The target was a YqcC-like domain-containing protein from Photobacterium, possibly a single domain of it, with the sequence: MDRARHCHQLLEKLATVLQENGYWETKSPSVEALSSSQPFAIDTLRCEQWLQWVFIPKLSHLIAMNMALPAAFEISPYVEEAMKEAKGLVAILAVTRELDQLFKSK

The starting binder was a 124-residue nanobody with the sequence: EVQLVESGGGVVQPGGSLRLSCAASGFIFRNNDLYWYRQAAGIERELIASIPNFFGTEYVDSVKGRFTISRDNSENTMYLQMNSLRAEDTGLYYCTARGYRERGGRLTYGTEYWGQGTLVTVSS

Co-folded model of the target and the binder:
Amino acid sequence: MDRARHCHQLLEKLATVLQENGYWETKSPSVEALSSSQPFAIDTLRCEQWLQWVFIPKLSHLIAMNMALPAAFEISPYVEEAMKEAKGLVAILAVTRELDQLFKSK
Amino acid sequence: EVQLVESGGGVVQPGGSLRLSCAASGFIFRNNDLYWYRQAAGIERELIASIPNFFGTEYVDSVKGRFTISRDNSENTMYLQMNSLRAEDTGLYYCTARGYRERGGRLTYGTEYWGQGTLVTVSS
């Protein structure tokens, strides 16, 4: 309950950081790219695209509909490696590490 | 045309098992997040299990350890294995899919499709 509100705030912050660093796209990836069977859609999407078009919208929708959130996930290791020399990585990781902590396995 | 068709419901004694199937057509199955809901008489629908395409499976506490959700993307089918059934599991079971919808050249997440439901009755 409190977790959903905190998650929502972090997702808004993540979207803001992506926009501020020039990663936020106006045209979506293709349906085929969004249909990847690989973790993080690593074969069809860049990490910042995965965050914008998959991670943020799916979690935001669960919150908006008062649906159960995932029990646990961890995305910062992928983000750190995929964007290791990217503009804005420090700011992006600050948010994704808070998300990882919020969704830490019990 | 999008269709979700549940099957496998029926009458079973307490302690018994049933396997529900949800056959899907008319959309790209593997990019959709999939869910089972149930509705007992006079009660709102309850989310009982989820199998998103990149998050782990989740269950409501009342079915943990007894129910297992799974999906077969090659057959466009989702399953719910229900074991150790109890009287309180009686209800209409719905499958749902949530995914992206193309509108004016934009994809948005949140479009939701529902099946018609399959009835499960647990009685002695």
């Amino acid at each position: 309950m409190d977790r959903a509100r905190h998650c929502h705030q972090l997702l808004e912050k993540l979207a803001t950081v992506l926009q501020e660093n020039g990663y936020w796209e106006t045209k979506s990836p293709s349906v085929e790219a969004l249909s990847s069977s690989q973790p993080f859609a690593i074969d069809t999407l860049r990490c910042e695209q995965w965050l914008q078009w998959v991670f943020i919208p799916k979690l935001s929708h669960l919150i908006a509909m008062n649906m159960a959130l995932p029990a646990a996930f961890e995305i910062s290791p992928y983000v750190e490696e995929a964007m290791k020399e990217a503009k804005g990585l420090v700011a992006i990781l600050a948010v994704t590490r808070e998300l990882d902590q919020l969704f830490k396995s019990k | 045309e999008v269709q979700l068709v549940e099957s496998g419901g029926g009458v079973v004694q307490p302690g018994g098992s049933l396997r529900l199937s949800c056959a899907a057509s008319g959309f790209i199955f593997r990019n959709n997040d999939l869910y089972w809901y149930r509705q007992a008489a006079g009660i709102e629908r309850e989310l009982i299990a989820s199998i998103p395409n990149f998050f782990g499976t989740e269950y409501v506490d009342s079915v943990k350890g007894r129910f297992t959700i799974s999906r077969d993307n090659s057959e466009n089918t989702m399953y719910l294995q229900m074991n150790s059934l109890r009287a309180e599991d009686t209800g209409l079971y719905y499958c749902t899919a949530r995914g992206y919808r193309e509108r004016g050249g934009r994809l948005t997440y949140g479009t939701e499709y529902w099946g018609q439901g399959t009835l499960v009755t647990v009685s002695s």

The site combined helical target residues, among them Val31, Leu34 and a stretch from Trp50 to Met65, with loops around Ser28, Phe40 and Met67 to Ile75. Both chains are numbered sequentially, without an antibody numbering scheme. All structures and binding effects were model predictions, and experiments might show otherwise. Each variant was made from, and compared with, the best design so far, termed the incumbent.

The first variant, D33N/F55L, gave a predicted loss against the starting design. It removed a negative charge from CDR1 and an aromatic ring from CDR2. Neither it nor the starting design could be placed reliably on the target, so contacts offered no explanation.

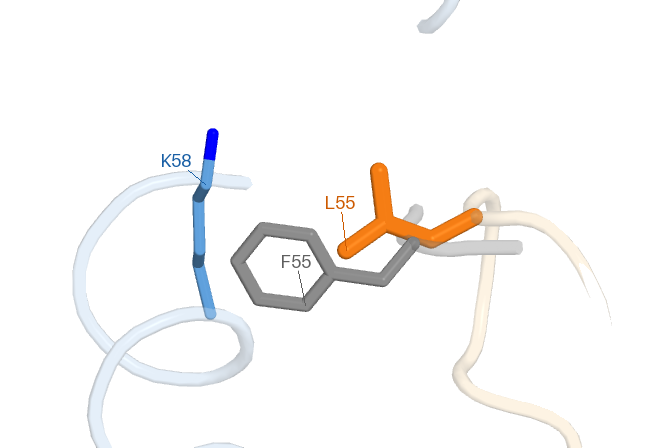
F55L near target Lys58, with the old binder laid onto the new pose, the old side chain gray, the new one orange and the target blue. In every panel, a dashed line is a polar contact in that particular model; the text counts only contacts that most of the models share.

Predicted binding was also reduced by F54R/F55W. Adjacent CDR2 phenylalanines became a charged arginine and a bulkier tryptophan. The binding mode remained uncertain, leaving open whether charge or size was responsible.

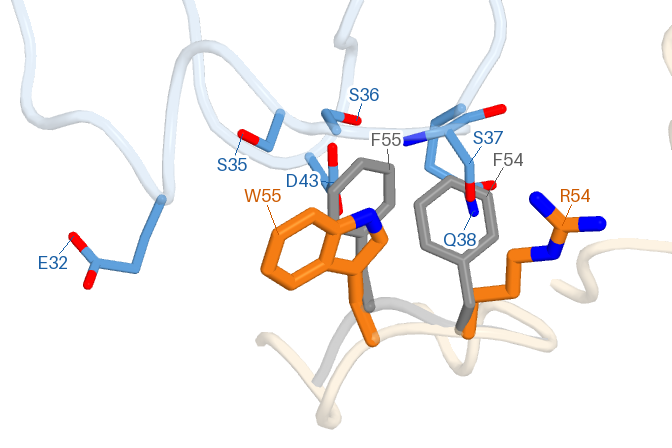
F54R/F55W near target Glu32, Ser35, Gln38 and Asp43, with the old binder laid onto the new pose.

F54Y/L107W likewise produced a predicted loss. It added a hydroxyl to the CDR2 ring and put a large indole in CDR3, but again there was no dependable complex from which to infer a cause.

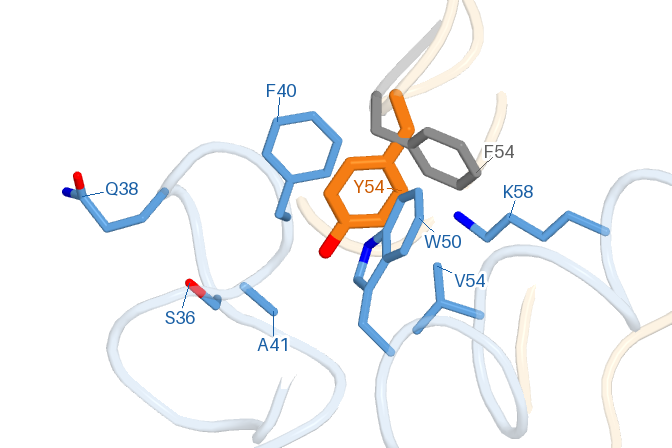
F54Y among target Phe40, Trp50, Val54 and Lys58.

With R106G/L107I, predicted binding was essentially unchanged, and the starting design remained the incumbent. This CDR3 variant did adopt a defined pose, in which Ile107 rested against target Ser30, Val31 and Leu34 while Gly106 made no lasting contact. A plausible hydrophobic fit was therefore not enough to raise the ranking.

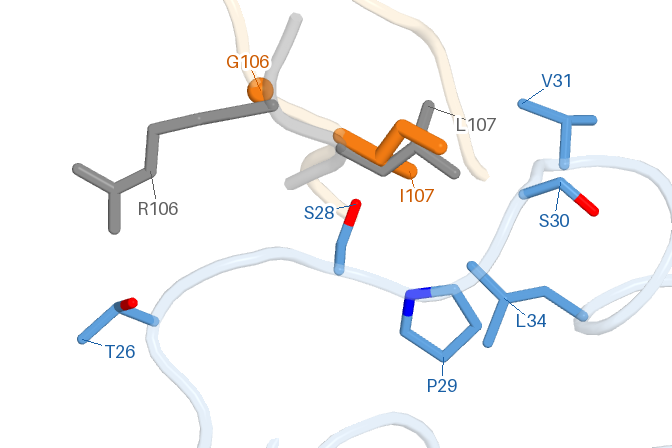
R106G/L107I beside target Ser28, Ser30, Val31 and Leu34.

R98L/R106S brought a predicted gain and became the incumbent. In a now well-defined complex, CDR3 Leu98 lay against target His61, and Ser106 hydrogen-bonded to both the backbone and the side chain of target Ser28. Shorter, uncharged residues apparently suited these surfaces better than the two arginines, although their separate contributions were not resolved.

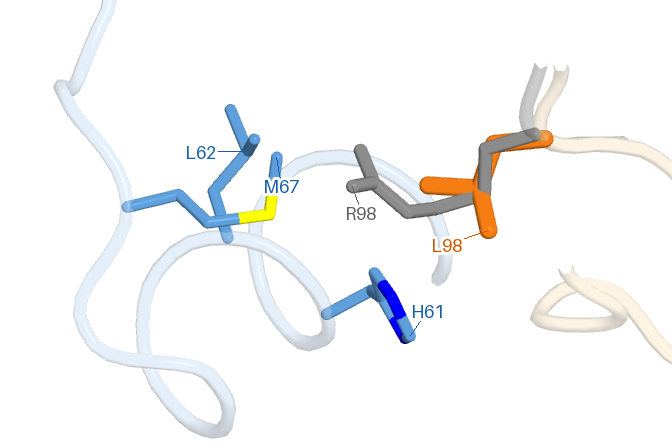
R98L near target His61, Leu62 and Met67.

A large predicted loss followed from N31L/S106R. In the incumbent, CDR1 Asn31 had contacted target Leu34 and Ser35, and Ser106 had bonded to target Ser28, whereas the variant had no reliable pose. The restored arginine was a plausible cause, being poorly shaped to reproduce serine's short-range hydrogen bonds.

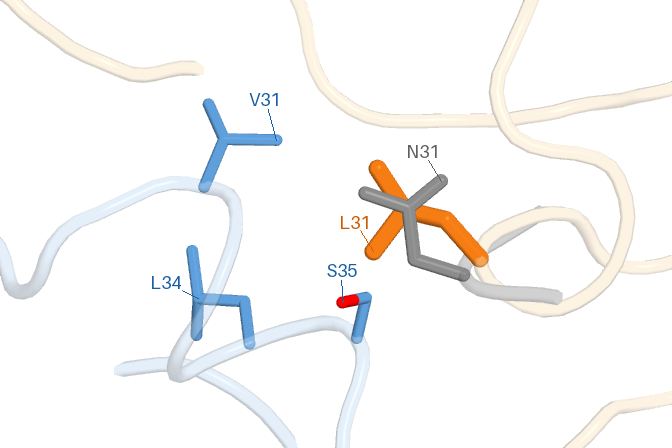
N31L beside target Val31, Leu34 and Ser35.

N31D/D33Q sharply reduced predicted binding. In effect it moved a CDR1 negative charge from position 33, where it had formed a salt bridge with target Lys58, to position 31, whose target neighbours had been the uncharged Leu34 and Ser35. The pose became uncertain, perhaps because glutamine could not maintain the ion pair.

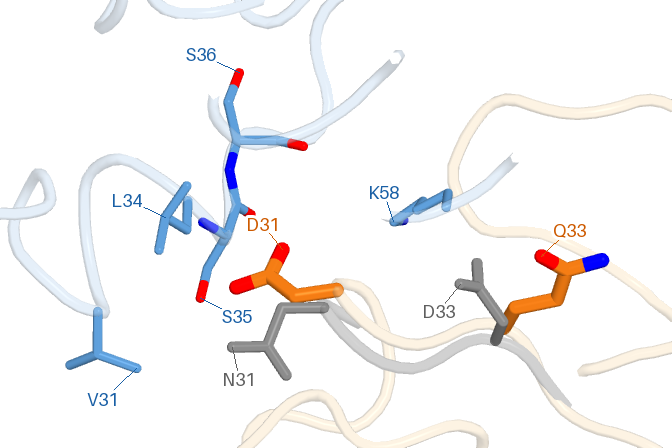
N31D/D33Q laid onto the earlier pose, near target Leu34, Ser35 and Lys58.

For Y35E/E112D, the result was a predicted loss. CDR1 Tyr35 had leaned on target Met67, whereas Glu35 hydrogen-bonded to target His61, and shortening CDR3 Glu112 ended its glancing contact with target His61 and Met65. The binder shifted, bringing framework Tyr37 and Leu47 onto target Met65 but breaking the bonds from Ser106 and Leu107 to target Ser28. The new contacts seemingly did not compensate.

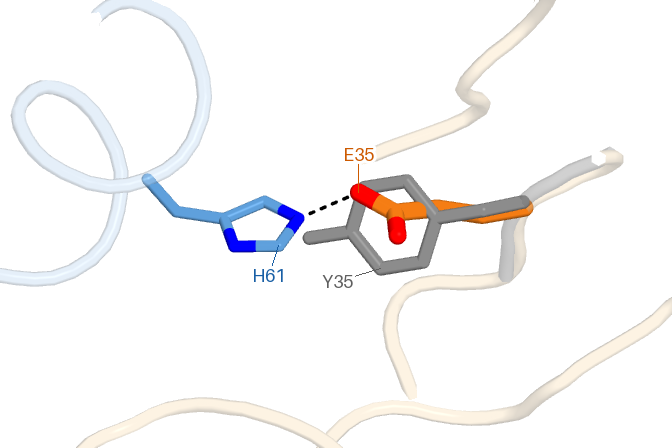
Y35E near target His61, with the old binder laid onto the new pose.

Predicted binding fell steeply with E58V/Y100L. CDR2 Glu58 had hydrogen-bonded to the backbone of target Ala71, and CDR3 Tyr100 to that of target Trp53 while also contacting target Leu34. Neither aliphatic side chain could form such bonds, which may explain why no trustworthy pose remained.

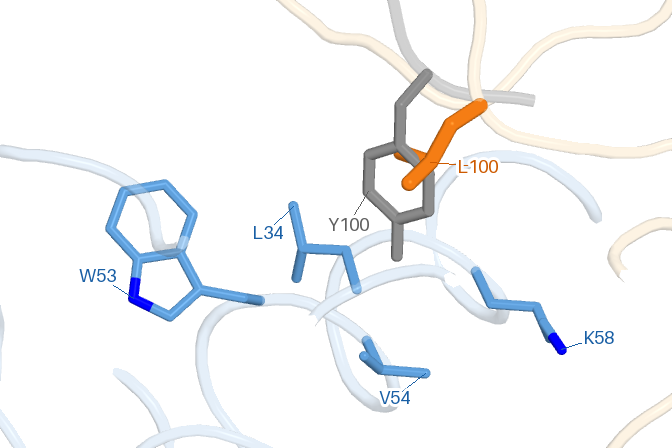
Y100L among target Leu34, Trp53, Val54 and Lys58.

E58D/S106I reduced predicted binding. Asp58 kept the charge but, being one methylene shorter, only grazed target Leu69 to Ala71 and lost the backbone hydrogen bond. Ile106 had no hydroxyl to offer target Ser28, and the neighbouring bond from the Leu107 backbone also disappeared. Reach and polarity thus both appeared relevant.

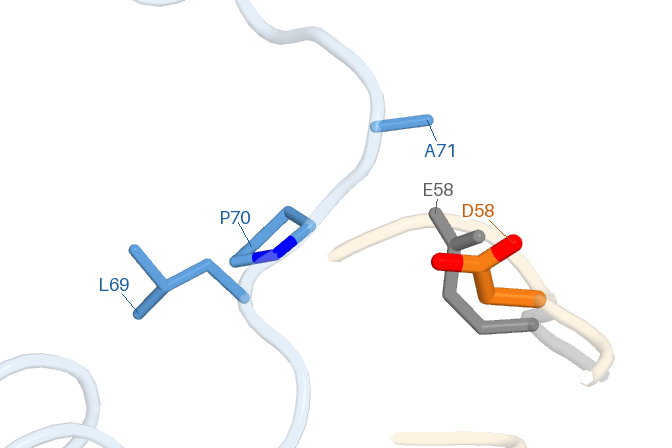
E58D beside target Leu69, Pro70 and Ala71.

The CDR3 pair S106Q/G110Q also led to a predicted loss. Gln106, though polar, did not retain the bonds to target Ser28, and Gln110 merely brushed target His61, as glycine had. The pose moved, adding contacts such as Tyr37 with target Met67 but separating Tyr35 from that methionine and Phe54 from target Phe40. Polarity alone seemed insufficient at position 106.

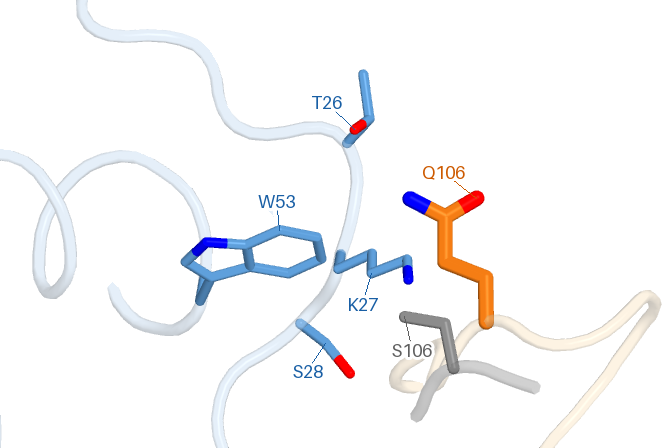
S106Q near target Thr26, Lys27, Ser28 and Trp53.

With Y35I/G110S, predicted binding was greatly reduced. The variant could not be docked with confidence. Isoleucine may have lacked the reach of the tyrosine ring toward target Met67. Alternatively, since Gly110 had scarcely met target His61, serine may have acted by restricting the shape of CDR3.

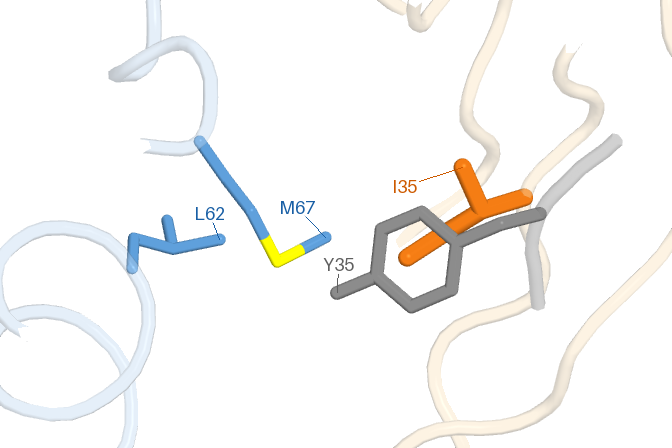
Y35I beside target Leu62 and Met67.

Y100T/S106F caused a large predicted loss. Threonine was probably too short to span target Leu34 and the Trp53 backbone as Tyr100 had, and phenylalanine could not supply serine's hydrogen bonds to target Ser28. No dependable structure was available to check either inference.

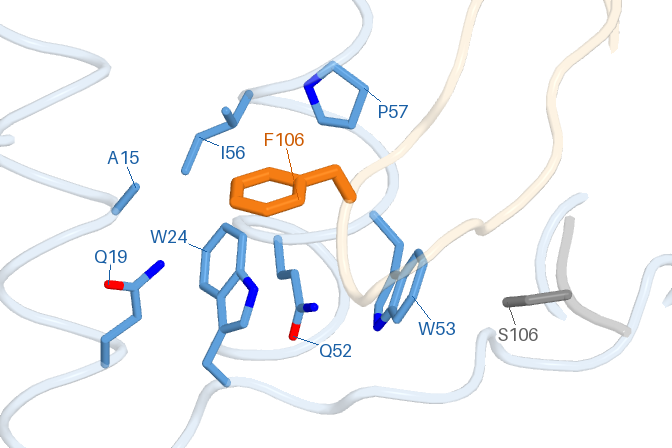
S106F laid onto the earlier pose, near target Trp24, Gln52, Trp53 and Pro57.

N31L/L98I gave a large predicted gain and replaced the incumbent. Leu31 kept the contact with target Leu34, now a nonpolar pairing, and gave up that with target Ser35. Ile98 reached target Met67 as well as His61, and binder Glu112 acquired a hydrogen bond to that histidine. Better hydrophobic matching was a likely reason, though neither replacement was tested alone. The result also pointed to Arg106 as the liability in N31L/S106R.

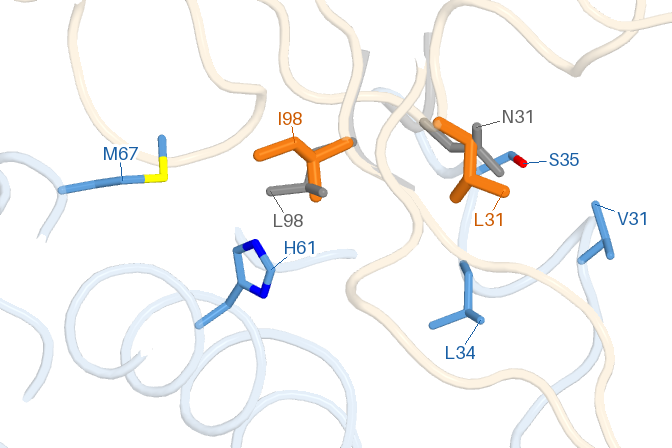
N31L/L98I with target Val31, Leu34, Ser35, His61 and Met67.

Predicted binding dropped markedly with F55Y/L107H. Binder Phe55 had nestled among target Phe55, Leu59, Pro70 and Phe73, of which tyrosine retained only Pro70. His107 preserved leucine's contacts with target Ser28, Val31 and Leu34. Elsewhere Arg30 gained a hydrogen bond to target Ser35, but Ile28, Leu31 and Phe54 each lost a nonpolar contact. Added polarity probably suited one or both hydrophobic patches poorly.

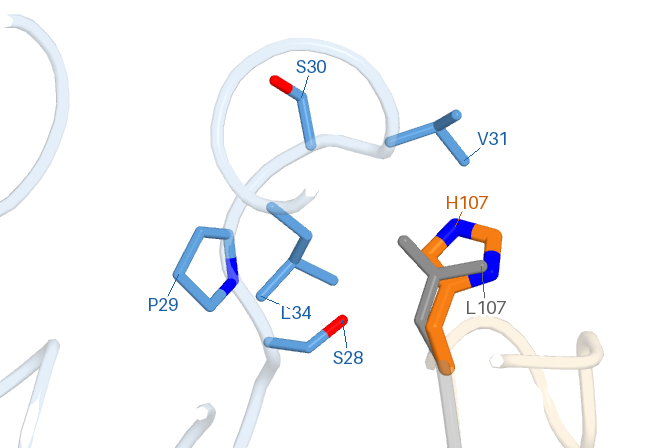
L107H beside target Ser28, Pro29, Val31 and Leu34.

L31S/F55I resulted in a predicted loss. Ser31 contacted target Ser35 instead of Leu34, and Ile55 held target Pro70 and Phe73 but not target Phe55 or Leu59. Binder Phe54 meanwhile exchanged target Phe40 for Val54 and Lys58. The smaller side chains appeared to cover the nonpolar surface less completely.

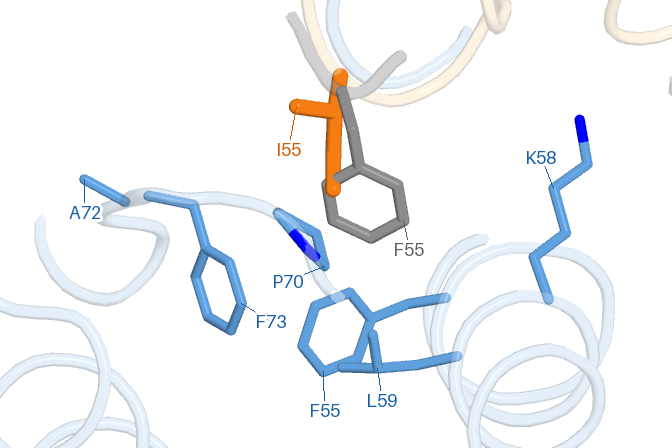
F55I among target Phe55, Leu59, Pro70 and Phe73.

Predicted binding was improved by G56S/T111A, which became the incumbent. Neither position, in CDR2 and CDR3 respectively, engaged the target consistently before or after. New contacts arose elsewhere, from Leu47 to target Met67, Glu58 to target Pro70 and Ser106 to target Lys27. An indirect effect on loop conformation was possible, but the contacts did not establish it.

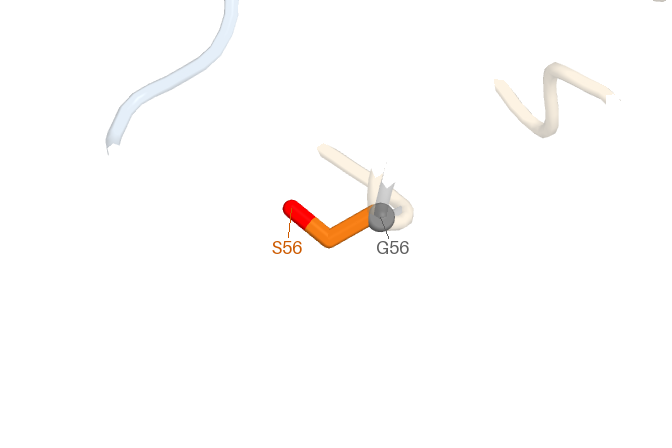
G56S, with no target residue close enough to be drawn.

R30G/E112K gave a predicted loss. CDR1 Arg30 had lain along target Ser35 and Ser37, and Glu112 had hydrogen-bonded to target His61, yet neither replacement kept a stable contact. Leu31 gained target Ser35, while Leu47 and Ser106 parted from target Met67 and Lys27. Either removing the side chain or reversing the charge could have been responsible.

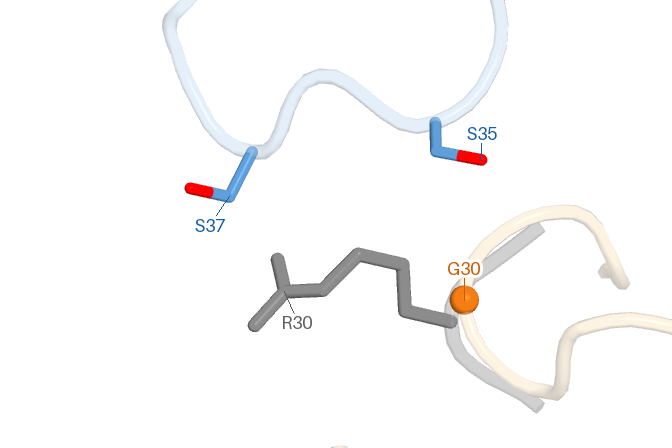
R30G beside target Ser35 and Ser37.

With D33N/Y109F, predicted binding was severely reduced. Asp33 had formed the salt bridge with target Lys58, and CDR3 Tyr109 had covered target Pro57, Lys58 and His61. Although both replacements nearly preserved shape, the pose became unreliable. Loss of the charge was the readier explanation, consistent with N31D/D33Q, but a role for the tyrosine hydroxyl was not excluded.

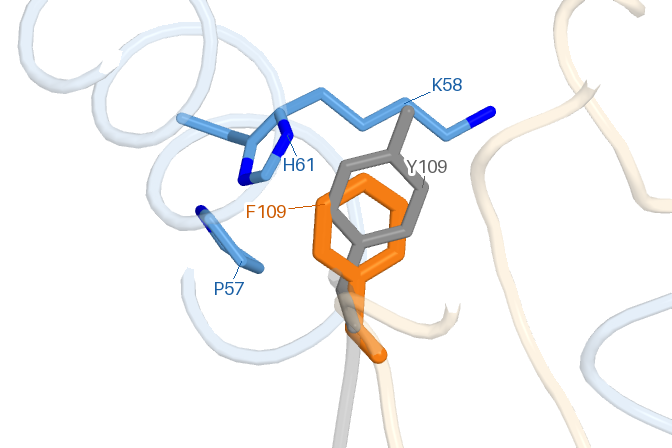
Y109F laid onto the earlier pose, near target Pro57, Lys58 and His61.

The best design overall carried N31L/G56S/R98I/R106S/T111A, with a large predicted gain over the start and a confidently modelled interface. Its sequence was: EVQLVESGGGVVQPGGSLRLSCAASGFIFRLNDLYWYRQAAGIERELIASIPNFFSTEYVDSVKGRFTISRDNSENTMYLQMNSLRAEDTGLYYCTAIGYRERGGSLTYGAEYWGQGTLVTVSS

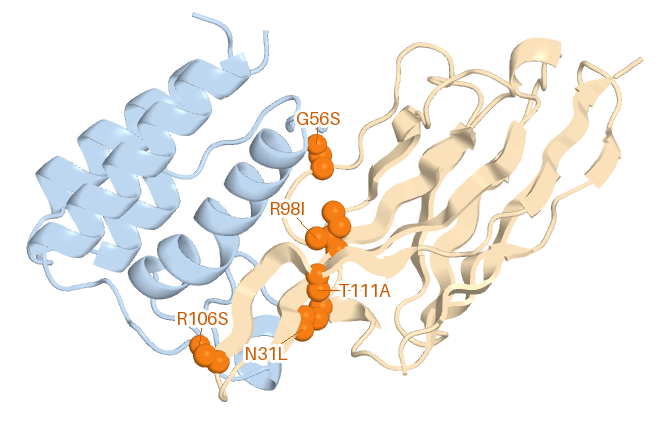
The final complex, with the target pale blue, the binder pale orange and side chains that differ from the start as orange spheres.

Taken together, the predictions favored a binder that covered three largely nonpolar regions. Phenylalanines at binder positions 54 and 55 served the aromatic-rich surface containing target Phe40, Trp50, Phe55 and Phe73. Aliphatic Ile28, Leu31 and Leu107 covered target Val31 and Leu34, while Tyr35, Leu47 and Ile98 gathered around target Met67. The favored polar residues had particular lengths and charges: a small hydroxyl at 106 for target Ser28, aspartate at 33 for target Lys58, glutamates at 58 and 112 for the target's Ala71 backbone and His61, and tyrosines at 100 and 109 along the target helix from Trp53 to His61.

The predictions disfavored larger residues at binder position 106, neutral amides at 33, shorter side chains at 35, 58 and 100, and departures from phenylalanine at 54 and 55. Because replacements always came in pairs, each of these single-position preferences remained an inference.